Researcher: The target is an ArsR family transcriptional regulator from Methanothrix harundinacea, possibly just one domain of it: MSDPFRLAILQLLREGELCVCEIMTAFDKPQSSTSHHLSILKRASLVKERKDGKWSRYRLSEGAVIEMMNLARLLTGD

The starting binder is this nanobody: QVQLQESGGGLVQPGGSLRLSCAASGTLIRLIAVGWYRQAPGKERELVASISTRDHTYYAESVEGRFTISRDNVKNTLYLQMNSLKPEDTAMYYCRDLRRLSWGQGTQVTVSS

How does it sit on the target?

Modeller: The predictions give it no reliable placement. All structures here are computed, and each effect on binding reflects a calculated assessment of the interface rather than an experiment. Residues are numbered sequentially along each chain, not by an antibody scheme. Each step mutates the best design so far, the incumbent, and is compared with it.

Researcher: What do Ser50Leu and His56Arg, both in CDR2, do?

Modeller: The variant is predicted to bind far more tightly and becomes the incumbent. It now has a defined pose, with Leu50 against the target's helical Cys21, Glu22 and Thr25, and Arg56 forming a salt bridge to Asp28 in a target loop. Nonpolar packing and charge pairing could both help, and this step cannot separate them.

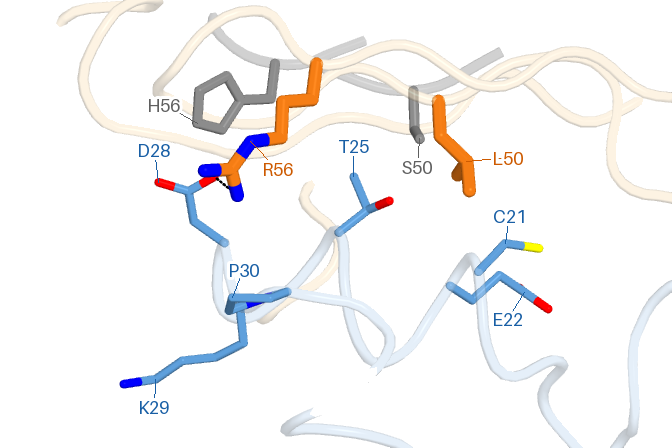
Ser50Leu and His56Arg near target Cys21, Glu22, Thr25 and Asp28, with old side chains gray, new ones orange and target residues blue. Dashes in these pictures mark polar contacts in a single prediction; the text counts only contacts that most of the models share.

Researcher: What about Ile32Leu in CDR1?

Modeller: Predicted binding is essentially unchanged, so Ile32 stays. Neither side chain makes a lasting contact with the target, which probably explains why exchanging these similar residues matters little.

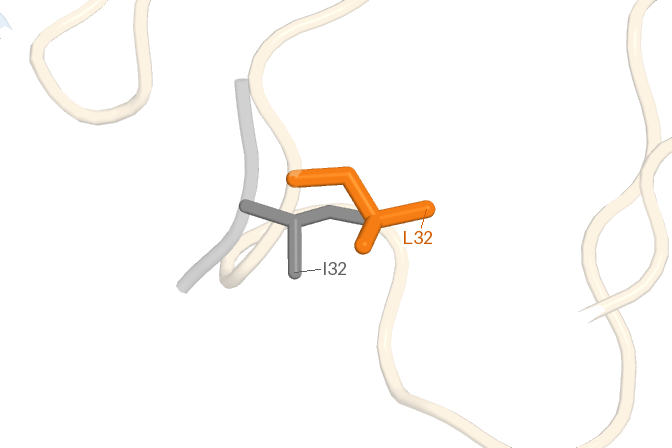
Ile32Leu, with no target residue near enough to be drawn.

Researcher: And Arg56Asn in CDR2 with Leu98Thr in CDR3?

Modeller: The modelled interface deteriorates sharply, and both are dropped. Neutral Asn56 only grazes target Asp28, losing the salt bridge. Leu98 rests on target Thr25 and Ala26, whereas the shorter threonine reaches only Ala26. Either loss may contribute, and a new hydrogen bond from binder Thr53 to Asp28 does not compensate.

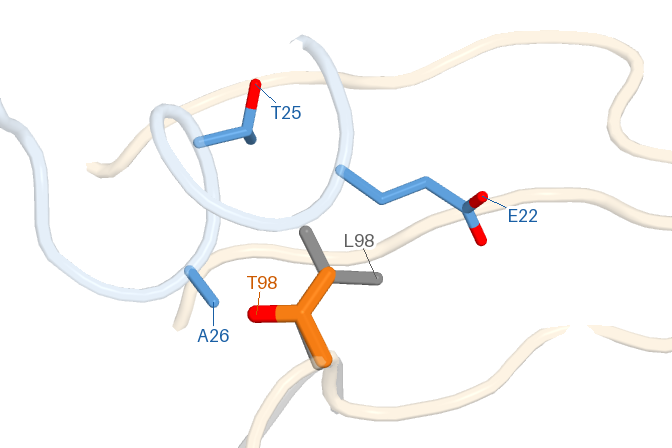
Leu98Thr beside target Glu22, Thr25 and Ala26.

Researcher: How do Val34Leu in CDR1 and Arg96Lys in CDR3 fare?

Modeller: The pair is computed to be favorable, and both join the incumbent. Lys96 forms a salt bridge with the target's helical Glu15, where Arg96 had no consistent partner. Position 34 makes no stable target contact with either side chain. Lysine therefore looks the likelier cause, though an indirect effect of Leu34 remains possible.

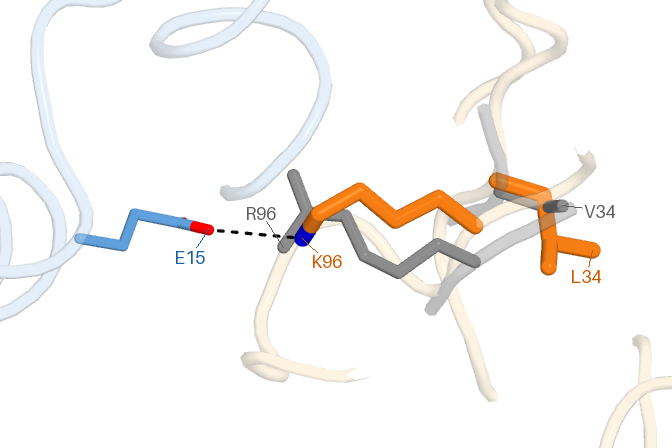
Arg96Lys and Val34Leu, shown with target Glu15.

Researcher: What happens with Tyr58Asn in CDR2 and Arg99Lys in CDR3?

Modeller: The variant is predicted to bind about as well, and the incumbent stands. Tyr58 lies against target Met24, Thr25 and Trp55, while asparagine instead hydrogen-bonds to Thr25. Lys99 covers target Ala26 and Phe27 as arginine does. Binder Arg56, whose bridge to target Asp28 has faded in the incumbent, regains it here. These gains and losses may cancel.

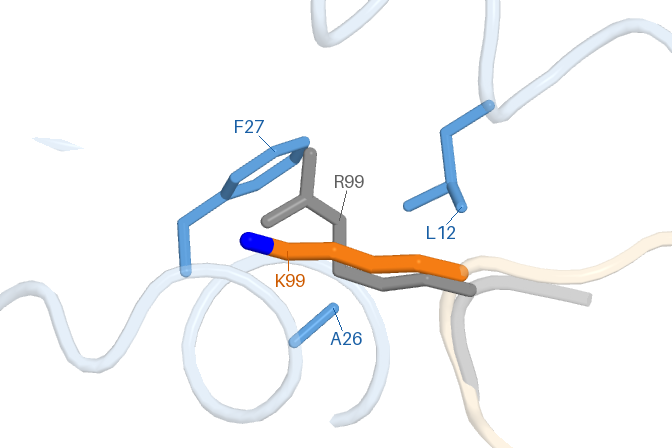
Arg99Lys near target Leu12, Ala26 and Phe27.

Researcher: And Ser52Thr in CDR2 together with Lys96Arg?

Modeller: This variant is predicted to bind much more weakly and is set aside. Ser52 fits against target Thr25 and Asp28 and hydrogen-bonds to the aspartate. Threonine keeps only the Thr25 contact, perhaps because its extra methyl group fits poorly. Arg96 still pairs with target Glu15, but that does not rule out a cost there too.

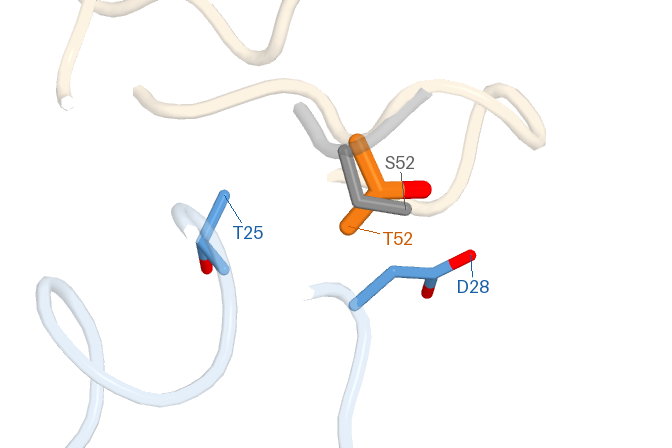
Ser52Thr beside target Thr25 and Asp28.

Researcher: What if Ser52Thr comes with Leu50Ser instead?

Modeller: That combination is computed to be strongly unfavorable, and neither is kept. This time Thr52 preserves serine's contacts, including the hydrogen bond. Ser50 touches and hydrogen-bonds to target Thr25 but gives up Cys21 and Glu22, and binder Tyr58 loses target Trp55. A small polar group seems a poor substitute for leucine's broad surface, although threonine may share the blame.

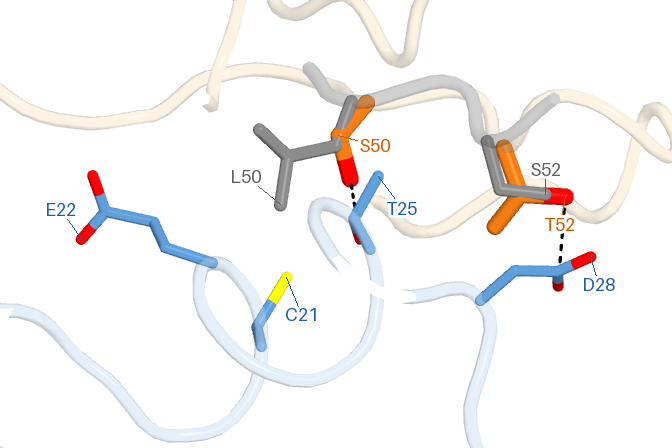
Leu50Ser and Ser52Thr with target Cys21, Glu22, Thr25 and Asp28.

Researcher: How about Ser52Tyr with Leu98Glu?

Modeller: The design is predicted to bind far worse, so the incumbent remains. With no dependable pose, there are no new contacts to interpret. Tyrosine may be too large for serine's place by target Thr25 and Asp28, and glutamate would put a negative charge near an already acidic surface.

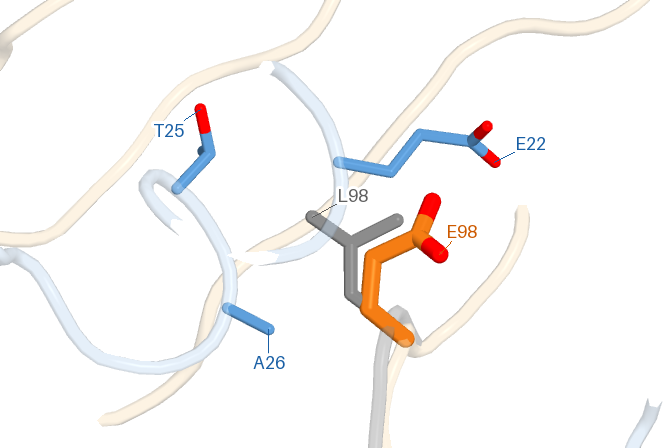
Leu98Glu near target Glu22, Thr25 and Ala26, with the variant laid onto the incumbent's pose.

Researcher: What comes of Ser52Leu and Lys96His?

Modeller: Predicted binding is again much weaker, and both are discarded. This variant cannot be placed with confidence either. Chemically, leucine cannot supply serine's hydrogen bond to target Asp28, and the shorter, mostly neutral histidine is unlikely to maintain lysine's bridge to target Glu15.

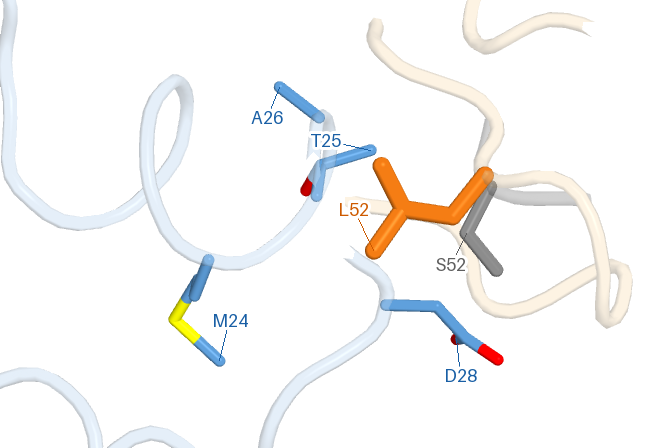
Ser52Leu superimposed on the incumbent's pose, near target Met24, Thr25, Ala26 and Asp28.

Researcher: What does the step with Leu50Ser and Arg56His show?

Modeller: The modelled interface deteriorates greatly, so these starting residues are not restored. Ser50 retains only target Thr25 from leucine's patch. Position 56 merely brushes target Asp28, both as arginine in this incumbent and as histidine. The contacts thus point toward lost packing at position 50.

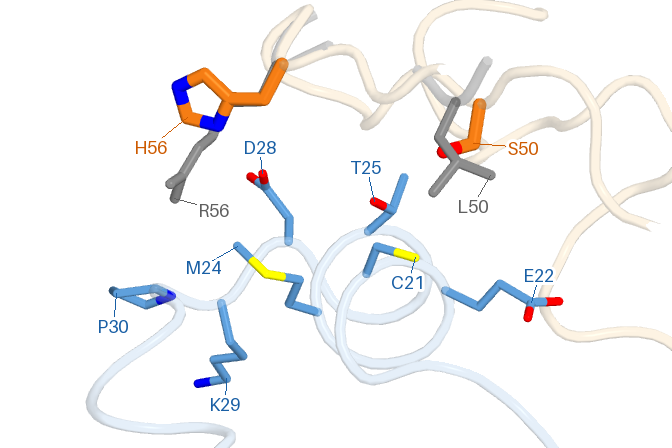
Leu50Ser and Arg56His near target Cys21, Glu22, Thr25 and Asp28.

Researcher: And Lys96Thr with Leu98Ala, both in CDR3?

Modeller: The variant is predicted to bind worse and is not carried forward. Thr96 loses the bridge to target Glu15, and Ala98 keeps target Ala26 but not Thr25. Binder Ala33 also leaves Ala26, and Ser52 loses its hydrogen bond to target Asp28. New contacts may soften the loss: binder Thr53 hydrogen-bonds to Asp28, and Leu101 meets target Leu18.

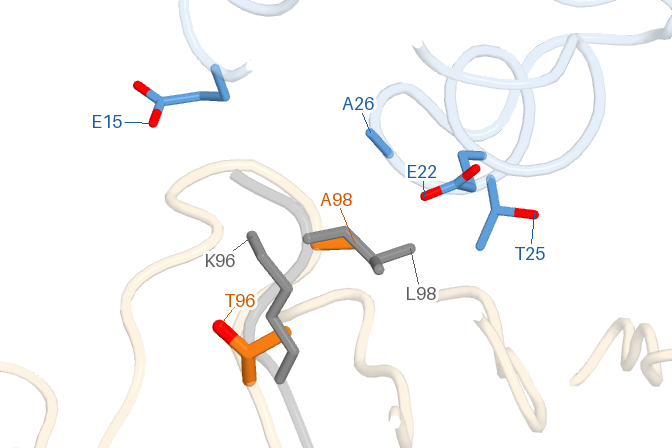
Leu98Ala and Lys96Thr with target Glu15, Glu22, Thr25 and Ala26.

Researcher: What does Leu101Gly in CDR3 do?

Modeller: The modelled interface improves, and Gly101 enters the incumbent. Leucine leans on target Glu15, which glycine scarcely reaches. Elsewhere, binder Arg56 recovers its bridge to target Asp28, while binder Leu47 loses contact with target Glu22. Removing a greasy side chain from beside a charge may help, or glycine's flexibility may let the binder settle differently.

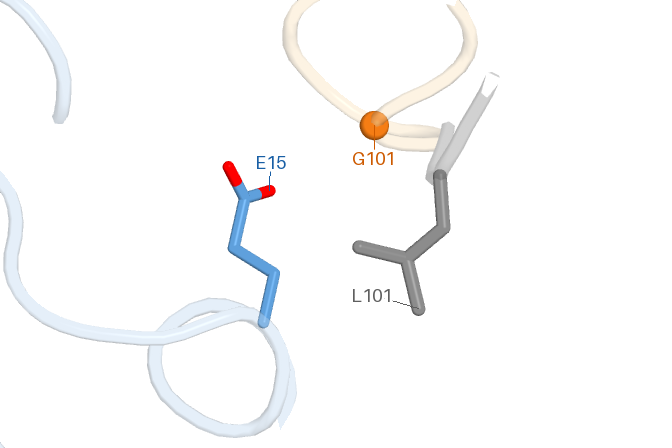
Leu101Gly beside target Glu15.

Researcher: What about Arg56His by itself?

Modeller: It is computed to be roughly neutral, and Arg56 stays. Histidine trades the salt bridge for a glancing contact with target Asp28, and binder Ser52 no longer rests on target Thr25. The bridge therefore looks dispensable. This suggests that Leu50 supplies most of the first step's gain, although the surrounding design has since changed.

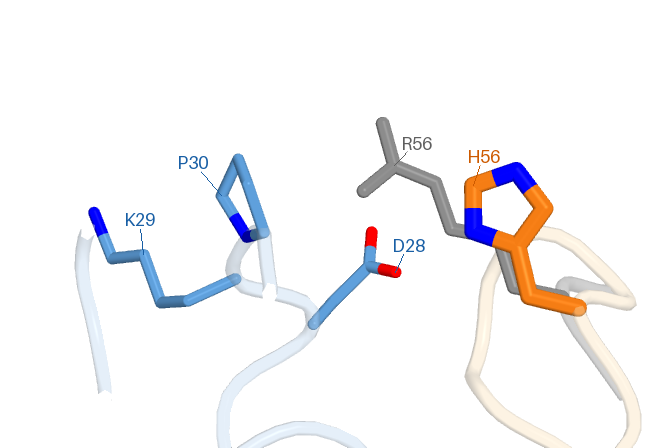
Arg56His near target Asp28, Lys29 and Pro30.

Researcher: How do Leu50Phe and Leu98Glu fare together?

Modeller: They are computed to be highly unfavorable and are left out. No trustworthy pose emerges. In the incumbent, both leucines lie on the target helix around Thr25, where a rigid ring might crowd the fit and a carboxylate might be costly to bury. Both variants containing Glu98 lose their pose, but neither isolates it.

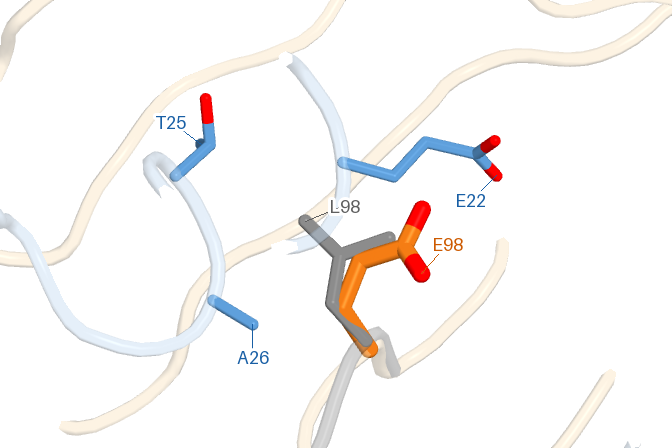
Leu98Glu overlaid on the incumbent's pose, with target Glu22, Thr25 and Ala26.

Researcher: And Lys96Arg alone?

Modeller: The design is predicted to bind more weakly, so Lys96 is retained. Both residues form a salt bridge with target Glu15, but with arginine, binder Ser52 slips off target Thr25. The larger charged group may shift the binder. The loss is smaller than when Ser52Thr accompanies this mutation, suggesting that threonine has its own cost.

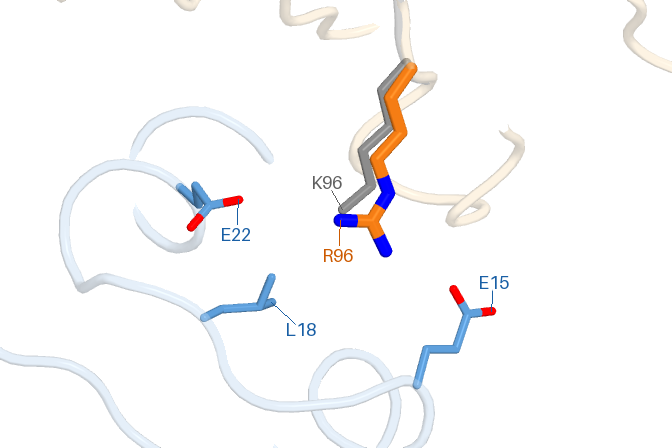
Lys96Arg near target Glu15, Leu18 and Glu22.

Researcher: What happens with Tyr58Glu in CDR2?

Modeller: Predicted binding hardly moves, and the incumbent keeps Tyr58. The ring's packing against target Met24 and Thr25 gives way to faint contacts with those residues and Trp55, while binder Glu61 gains a contact with target Lys54. Together with the asparagine variant, this suggests the ring is not essential.

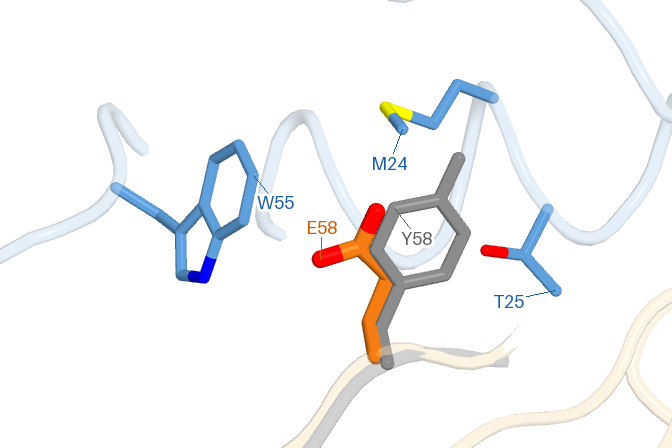
Tyr58Glu beside target Met24, Thr25 and Trp55.

Researcher: Which design is best overall?

Modeller: It carries Val34Leu, Ser50Leu, His56Arg, Arg96Lys and Leu101Gly. It is predicted to bind far better than the start, with moderate confidence in the modelled interface. Its sequence is: QVQLQESGGGLVQPGGSLRLSCAASGTLIRLIALGWYRQAPGKERELVALISTRDRTYYAESVEGRFTISRDNVKNTLYLQMNSLKPEDTAMYYCKDLRRGSWGQGTQVTVSS

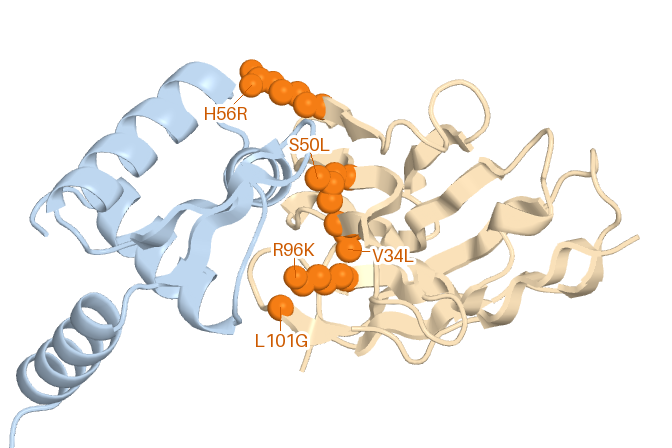
The final complex, with the target pale blue, the binder pale orange and side chains that differ from the start as orange spheres.

Researcher: So what does this target want from a binder?

Modeller: The predictions favor nonpolar packing on the target's helical stretch from Cys21 to Phe27, with polar partners for the acidic residues on either side. That means leucine at binder position 50 and probably at 98, a small hydrogen-bonding serine at 52 for target Asp28, and lysine rather than arginine at 96 for target Glu15. Glycine is preferred to leucine at 101. The evidence for 50, 52 and 98 is less direct, since they change only in pairs.

Other contacts remain untested by mutation. Binder Ala33 sits on target Ala26, framework Tyr37 hydrogen-bonds to target Glu22, and binder Arg54 forms a salt bridge with target Asp28. Positions 56, 58 and 99 also touch the target but appear to tolerate some substitution.

The predictions argue against enlarging Ser52, shrinking either interface leucine, placing an acid at 98 or removing the positive charge at 96. They also favor judging the whole fit, because a variant can keep a salt bridge and be predicted to bind worse, or lose one at little computed cost.